A patch crowded with charges of both signs is awkward to bind, because each charged group is already well served by water and needs a suitable partner once covered. The site here, on a caspase family protein from Brasilonema, is such a patch: arginines and glutamates project from helices, beside a loop bearing histidine, proline and aspartate.

The target, possibly one domain of the full protein: MAKKVALLVGVSNYHQQGLSALPSATRDAREMKRVLQHPDIGGFAETDITLLLNPTKDTMADAIYNLFANRSSEDLVLFYFSGHGAKDDNGNLYIAAPATRVSQNKRVLPQSAINASFIKDQMT

The starting binder, an antibody Fv: VH: EVKLLESGGGLVQPGGSQKLSCAASGFIFSRVWMSWVRQAPGKGLEWIGEINPSGSTTNYTPSLKDKFIISRDNAKNTLYLQMSKVRSEDTALYYCAREFKLILEYWGQGTTLTVSS VL: DIVMTQAAFSNPVTLGTSASISCRSSKSVVKSDGETYLYWYLQKPGQSPQLLIYQLDIQFSGVPDRFSSSGSGTDFTLRISRVEAEDVGVYYCAQGVDGILTFGGGTKLEIK

Modelled complex:
Amino acid sequence: MAKKVALLVGVSNYHQQGLSALPSATRDAREMKRVLQHPDIGGFAETDITLLLNPTKDTMADAIYNLFANRSSEDLVLFYFSGHGAKDDNGNLYIAAPATRVSQNKRVLPQSAINASFIKDQMT
Amino acid sequence: EVKLLESGGGLVQPGGSQKLSCAASGFIFSRVWMSWVRQAPGKGLEWIGEINPSGSTTNYTPSLKDKFIISRDNAKNTLYLQMSKVRSEDTALYYCAREFKLILEYWGQGTTLTVSS
Amino acid sequence: DIVMTQAAFSNPVTLGTSASISCRSSKSVVKSDGETYLYWYLQKPGQSPQLLIYQLDIQFSGVPDRFSSSGSGTDFTLRISRVEAEDVGVYYCAQGVDGILTFGGGTKLEIK
């Protein structure tokens, strides 16, 4: 049976200097949940939508992995993120978690964030 | 565009009955919950109740439960509010609204019921 | 039974300044899912009500960001930054935590 599944992540609170609070990010993720589960709009089953507000990096990475795991080619898989992005010294893009650290030059400490390439790898 | 148009108001004597209608367009009516809300002249809003997409389940404000019956005809895209034994305090503007989990997203213009001796 | 209490009038405000409208519930409107089942509606003069905010602080589609809401499980505030003439009307809070939608008495926004 084909399924529609979604992971919605909003990060509004940033613990470290260099990344400002984004109060709208968690509200936007919660509004996206309403849109997706609305029977006249998205039509997702509520149990097929995972909403994470201010998750740790590790919680977010696990959820991204599980979102794509064991899916058929007929499934609709949606990942939504609202929050800060940051780059490392090589220009690689990362999505930031609440404890993500950045340098004075606004460069991410890679271990503190999720590399966009990790997300791409899960889609294959 | 979501459109909701109430009708069937007017003058009713105390103890009488009335049935209000709400014509819906601009969305798939049979997929959504619907609500009725009323507003007495110069007063606030009072939720009457709701009905699920199939029409099999209704919920009401407890104090109003025996006075109102909410129904729907999905073939006609129409919501109904049946009232019985009306009293002067039932004089109000009656609104229908499209609902998601008690969120009243879009409201009609309302239809006025006047109960007078 | 959950009672939602609002003052009938706000403190008068000058156009372009901020306004605050308070709402208090007799019981917590927070469910075990962590969501706060609080809503704000605006009824402009001669119009039907319109949804502004749901689940405490989420603006409904098309609602300007100058409308915001915050609060705890029983005490809530709607804030309107840079009040405009078109913001005149009655503001209703409502709760839905117990499966019944309950409105407050409404607060009329006064300008001047």
């Amino acid at each position: 049976m084909a399924k529609k599944v979604a992971l919605l992540v909003g990060v509004s609170n940033y613990h470290q200097q260099g990344l400002s609070a984004l109060p709208s990010a968690t509200r936007d993720a919660r509004e996206m949940k309403r849109v997706l589960q609305h029977p006249d709009i998205g039509g997702f089953a509520e149990t097929d939508i995972t909403l994470l507000l201010n998750p740790t990096k590790d919680t977010m990475a696990d959820a991204i992995y599980n979102l794509f795991a064991n899916r058929s080619s007929e499934d609709l898989v949606l990942f939504y993120f609202s929050g800060h992005g940051a780059k490392d010294d090589n220009g690689n893009l990362y999505i930031a978690a609440p404890a993500t650290r950045v340098s004075q030059n606004k460069r991410v400490l890679p271990q503190s964030a999720i590399n966009a390439s990790f997300i791409k790898d899960q889609m294959t | 565009e979501v459109k909701l148009l109430e009708s069937g108001g007017g003058l009713v004597q105390p103890g009488g009955s009335q049935k209000l209608s709400c014509a819906a367009s601009g969305f798939i009516f049979s997929r959504v919950w619907m609500s009725w809300v009323r507003q007495a002249p110069g007063k606030g809003l009072e939720w009457i109740g709701e009905i699920n997409p199939s029409g099999s389940t209704t919920n009401y404000t407890p104090s109003l439960k025996d006075k109102f019956i909410i129904s729907r005809d999905n073939a006609k895209n129409t919501l109904y509010l049946q009232m019985s034994k009306v009293r002067s305090e039932d004089t109000a503007l009656y609104y229908c609204a499209r609902e998601f989990k008690l969120i009243l997203e879009y409201w009609g213009q309302g239809t006025t019921l006047t109960v007078s001796s | 039974d959950i009672v939602m209490t609002q003052a009938a009038f706000s403190n008068p405000v000058t156009l372009g300044t901020s306004a605050s409208i308070s709402c208090r519930s007799s019981k917590s409107v927070v469910k075990s899912d962590g969501e706060t089942y609080l809503y704000w509606y605006l009824q402009k003069p001669g119009q039907s009500p319109q949804l502004l905010i749901y689940q405490l602080d989420i603006q409904f589609s098309g609602v300007p960001d100058r409308f915001s809401s915050s609060g705890s499980g029983t005490d809530f505030t709607l804030r309107i930054s840079r009040v405009e003439a078109e913001d005149v009307g009655v503001y209703y809070c409502a709760q839905g935590v117990d499966g019944i939608l309950t409105f407050g008495g409404g607060t009329k926004l006064e300008i001047k």

All structures and effects on binding described here are computed predictions, not measurements. Binder residues are marked HC (heavy chain) or LC (light chain) and numbered sequentially along each chain; unmarked residues belong to the target.

At the outset, the heavy chain covers the target's loop. HC F100 lies against R34, Q37, H38 and P39, HC R31 touches P39, and the HC I28 backbone hydrogen-bonds to D40. Salt bridges join HC R98 to D40, HC K101 to E46 and HC E105 to R34. The light chain covers the preceding helix, where LC E35 and LC D57 pair with R30, LC I58 rests on that arginine, and LC Y54 hydrogen-bonds to E31 and R34.

## Round 1: LC V29->L

For LC V29->L, the predicted outcome is a gain of affinity. Neither side chain makes a lasting target contact from this CDR-L1 position, and the hydrogen bond from LC Y54 to E31 disappears, so the contacts do not explain the gain. This variant becomes the working design.

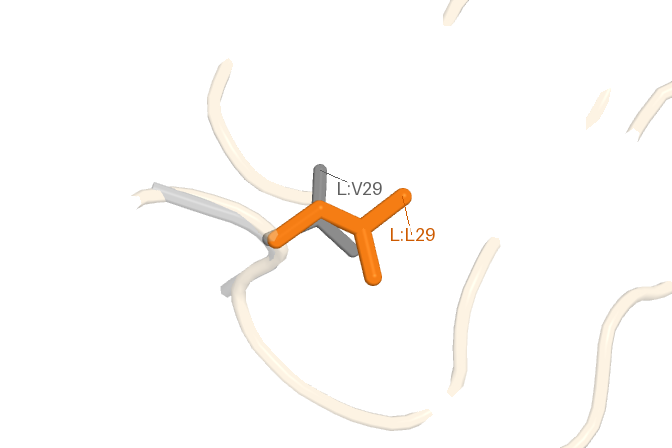
LC V29->L has no target residue near enough to draw; close-ups show the old side chain in gray, the new in orange and target residues in blue. Dashes in these pictures mark polar contacts in a single prediction; some don't hold up in repeat predictions, and the text doesn't count them.

## Round 2: CDR-H3 and CDR-L2 together

The mutant combining HC F100->L, HC I103->T, LC I58->F and LC F60->Y should bind far less avidly than the working design. Beforehand, HC F100 spans helix and loop, HC I103 grazes R34, LC I58 meets R30 and E31, and LC F60 leans on R34. Afterward, the binder cannot be placed reliably. No single substitution can be blamed, and all are dropped.

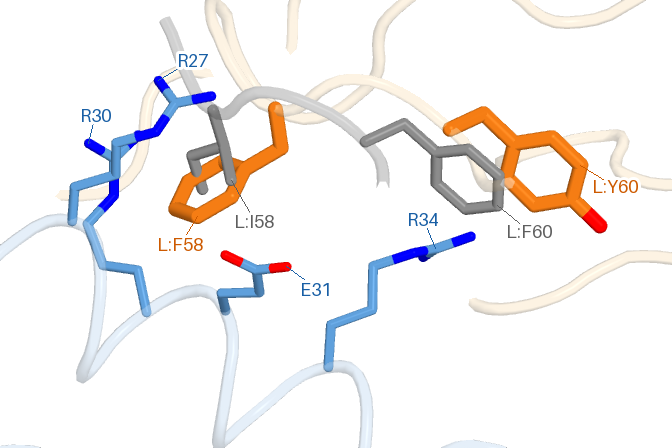
LC I58->F and LC F60->Y with target R27, R30, E31 and R34.

## Round 3: LC Q59->R

LC Q59->R is predicted to underperform the working design by a wide margin. This CDR-L2 glutamine only brushes E31, yet arginine leaves no dependable model of the complex. So marginal a contact does not explain the loss. Glutamine is kept.

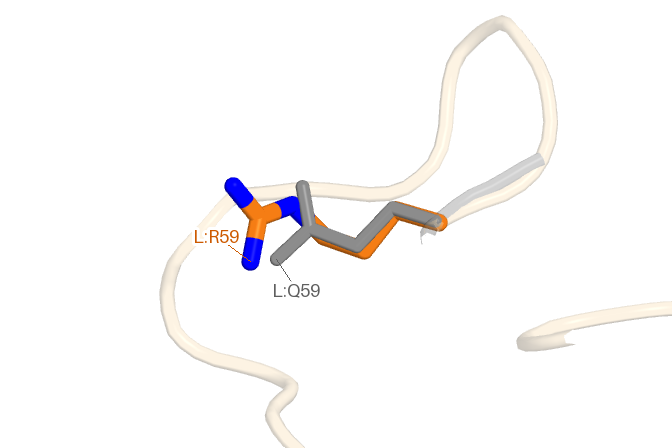
LC Q59->R laid onto the earlier design's pose, with no target residue near enough to draw.

## Round 4: HC F100->E

For the HC F100->E variant, binding is expected to deteriorate sharply. The CDR-H3 phenylalanine offers a broad nonpolar face to R34, Q37, H38 and P39, whereas glutamate yields no credible binding arrangement. Losing the ring and covering a charge are both plausible costs, and the substitution is discarded.

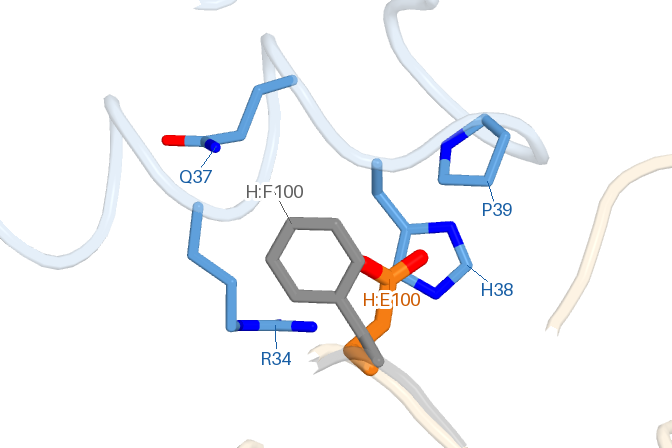
HC F100->E laid onto the earlier design's pose, with target R34, Q37, H38 and P39.

## Round 5: LC I58->L

The computed call for LC I58->L is that binding is up. Isoleucine in this CDR-L2 position touches R30 and E31; leucine keeps both and also reaches R27. Leucine branches farther from the backbone, which may fit it better to the hydrocarbon stems of the arginines. It joins the working design.

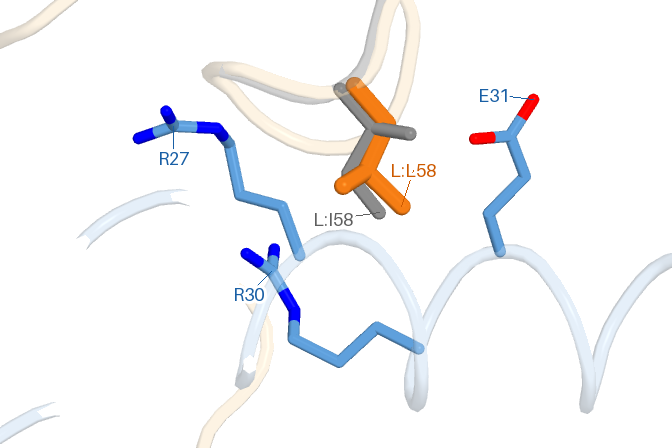
LC I58->L with target R27, R30 and E31.

## Round 6: LC Y54->R

Carrying LC Y54->R, the binder is predicted to be severely impaired. This framework tyrosine lies against R34, and its replacement leaves the binder's placement uncertain. An aromatic ring is a good partner for arginine, while another arginine probably brings repulsion. Tyrosine stays.

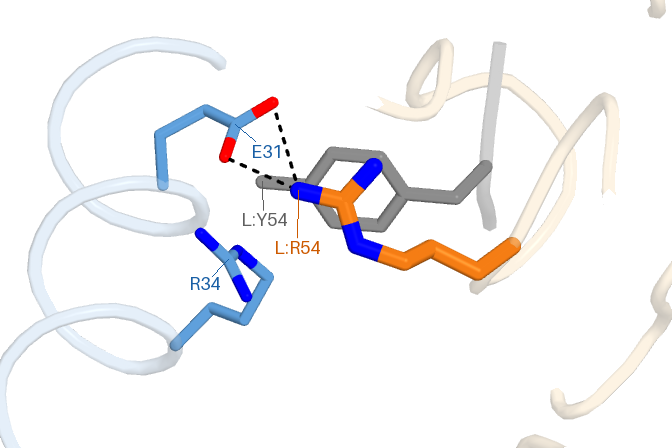
LC Y54->R with target E31 and R34.

## Round 7: Substitutions across both chains

For HC I28->T, HC N52->D, LC Q59->R and LC D98->N together, the predicted outcome is a gain of affinity. In CDR-H1, HC T28 keeps the backbone hydrogen bond to D40 and adds one through its hydroxyl, which isoleucine cannot do. HC position 52 (CDR-H2) and LC position 98 (CDR-L3) have no persistent target contact before or after, and LC R59 skims E31 as glutamine does.

The new hydrogen bond is an attractive explanation, but no variant isolates it. Notice also that LC Q59->R, very damaging alone in round 3, is accommodated here, so its effect seems to depend on the surrounding sequence. All four substitutions are carried forward.

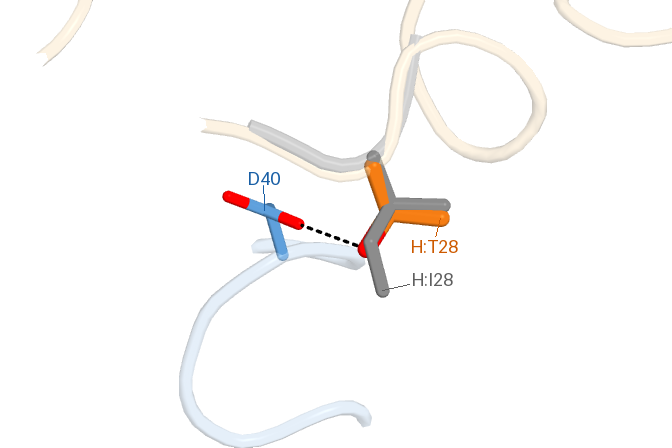
HC I28->T with target D40.

## Round 8: LC L58->I

The LC L58->I mutant should bind less avidly than the working design. Leucine now rests on R27 and R30, while isoleucine shifts to R30 and E31. The reversal agrees with round 5 and suggests that reaching R27 is worth more than touching E31. Leucine is retained.

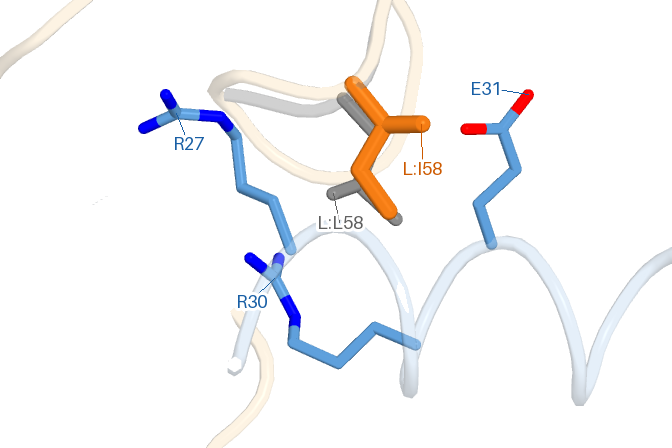
LC L58->I with target R27, R30 and E31.

## Round 9: LC Y54->R

Set against the updated working design, LC Y54->R is predicted to fall far short. The ring lying on R34 is removed, and again no trustworthy complex emerges. Unlike arginine at LC position 59, this one fares badly in both backgrounds, consistent with an unfavorable meeting of positive charges. It is dropped.

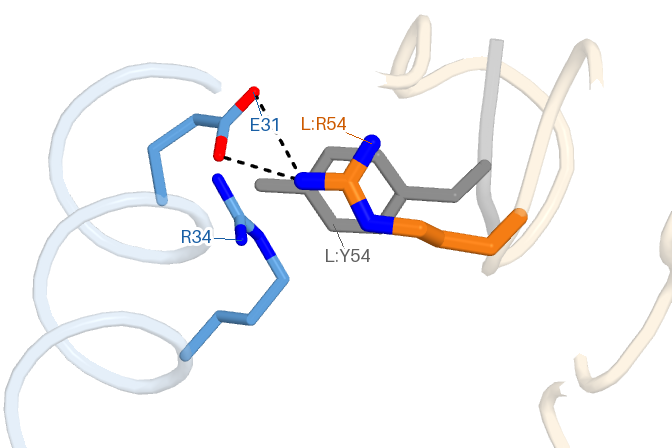
LC Y54->R beside target E31 and R34.

## Round 10: CDR-H3 and the light chain

With HC F100->V, HC I103->E, LC Y54->Q and LC R59->Y, modelled binding deteriorates greatly. Around R34, contacts grow: HC E103 forms a salt bridge where isoleucine hardly touches, LC Q55 gains a hydrogen bond and LC L58 gains packing. LC Q54 still meets R34, and LC Y59 only grazes E31, as arginine does.

The target's loop, however, is largely released. Of the phenylalanine's partners, HC V100 keeps only P39, while HC T28 loses its hydrogen bonds to D40 and HC R31 leaves P39. New contacts on the helix apparently cannot compensate, although the individual effects are inseparable. The set is discarded.

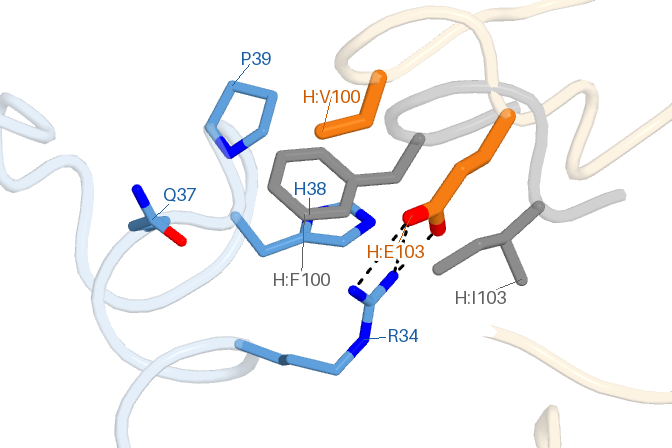
HC F100->V and HC I103->E with target R34, Q37, H38 and P39.

## Round 11: LC L58->A

The computed call for LC L58->A is that binding is steeply down. With alanine, the model finds no convincing placement. A methyl group is presumably too short to cover R27 and R30 as leucine does, and leucine stays.

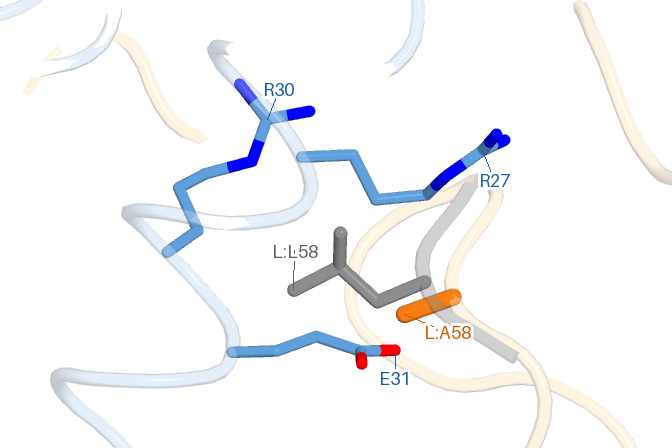
LC L58->A with target R27, R30 and E31.

## Round 12: LC L58->D

Carrying LC L58->D, the binder is expected to be greatly weakened. Aspartate might seem a natural partner for leucine's neighbors R27 and R30, but it gives no reliable complex. LC E35 and LC D57 already pair with R30, so another carboxylate may crowd like charges while sacrificing nonpolar contact. It is not adopted.

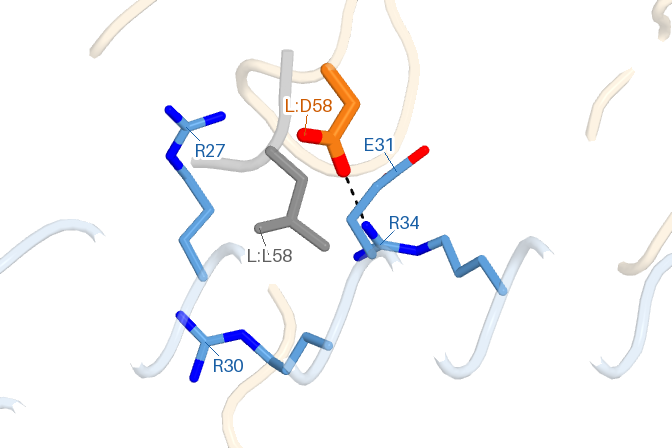
LC L58->D with target R27, R30, E31 and R34.

## Round 13: HC F100->W

For HC F100->W, the predicted outcome is a large loss of affinity. Tryptophan keeps H38 and P39 but gives up R34 and Q37, and HC T28 loses its side-chain hydrogen bond to D40. Being aromatic is evidently not enough, perhaps because the larger ring cannot settle between helix and loop. Phenylalanine remains.

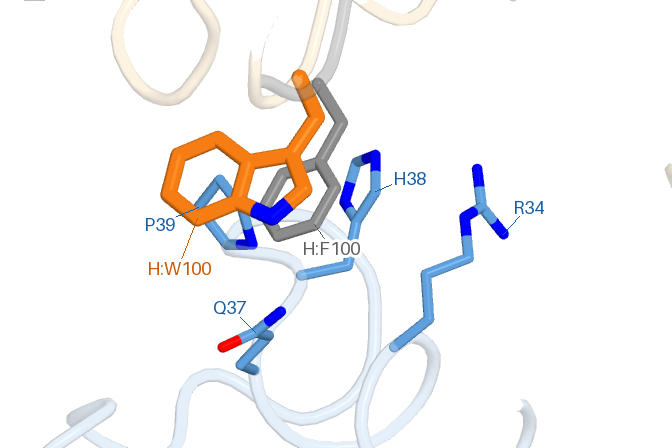
HC F100->W with target R34, Q37, H38 and P39.

## Round 14: HC F100->T

The HC F100->T mutant should bind much less avidly than the working design. The ring's contacts with R34, Q37, H38 and P39 give way to an uncertain binding geometry. Small, polar threonine probably cannot span this surface, and it is rejected.

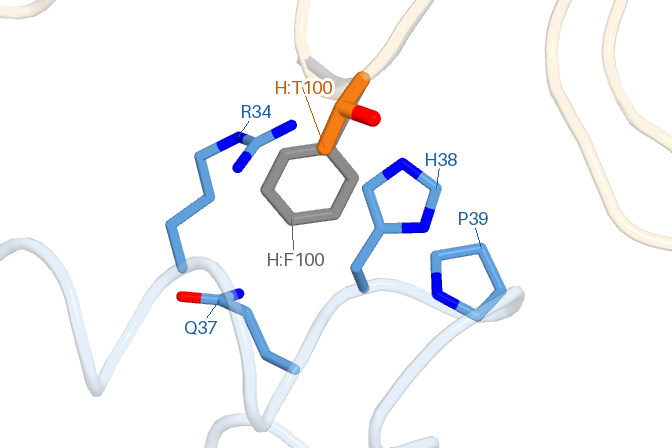
HC F100->T laid onto the earlier design's pose, with target R34, Q37, H38 and P39.

## Round 15: LC Y54->L

LC Y54->L is predicted to underperform the working design. Leucine still touches R34, but LC F60 no longer does, and the HC T28 side chain loses its hydrogen bond to D40. The penalty is milder than with arginine, suggesting that nonpolar bulk replaces part of what the flat ring provides. Tyrosine is kept.

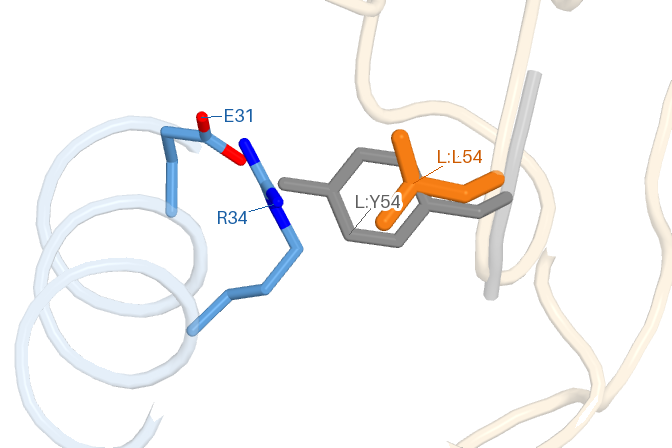
LC Y54->L with target E31 and R34.

## What the target asks of a binder

The best design is the one from round 7, predicted to bind far better than the start, with moderate confidence in its modelled interface. It carries HC I28->T, HC N52->D, LC V29->L, LC I58->L, LC Q59->R and LC D98->N.

Its sequence: VH: EVKLLESGGGLVQPGGSQKLSCAASGFTFSRVWMSWVRQAPGKGLEWIGEIDPSGSTTNYTPSLKDKFIISRDNAKNTLYLQMSKVRSEDTALYYCAREFKLILEYWGQGTTLTVSS VL: DIVMTQAAFSNPVTLGTSASISCRSSKSLVKSDGETYLYWYLQKPGQSPQLLIYQLDLRFSGVPDRFSSSGSGTDFTLRISRVEAEDVGVYYCAQGVNGILTFGGGTKLEIK

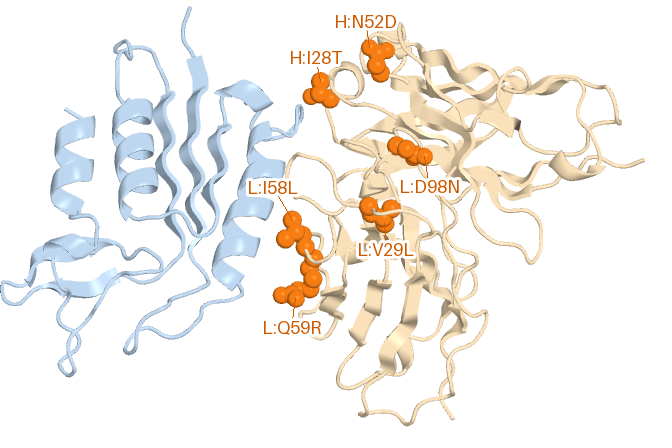
The final complex, with the target in pale blue, the binder in pale orange and side chains that differ from the start as orange spheres.

For all the charge on this site, the predictions favor closely fitted, uncharged side chains at three positions. HC position 100 calls for phenylalanine to bridge R34, Q37, H38 and P39. LC position 58 calls for leucine along R27 and R30, and LC position 54 for tyrosine against R34.

Complementary charges surround them, present in the modelled interface though never varied: HC R98 for D40, HC K101 for E46, HC E105 for R34, and LC E35 and LC D57 for R30. A hydroxyl for D40 at HC position 28 is favored as part of a group, and leucine at LC position 29 is favored without any clear contact.

The predictions argue against shrinking, enlarging or charging HC F100, against a short, acidic or beta-branched residue at LC position 58, and against replacing LC Y54, above all with a positive charge. They favor holding helix and loop together over adding a salt bridge at the expense of that fit.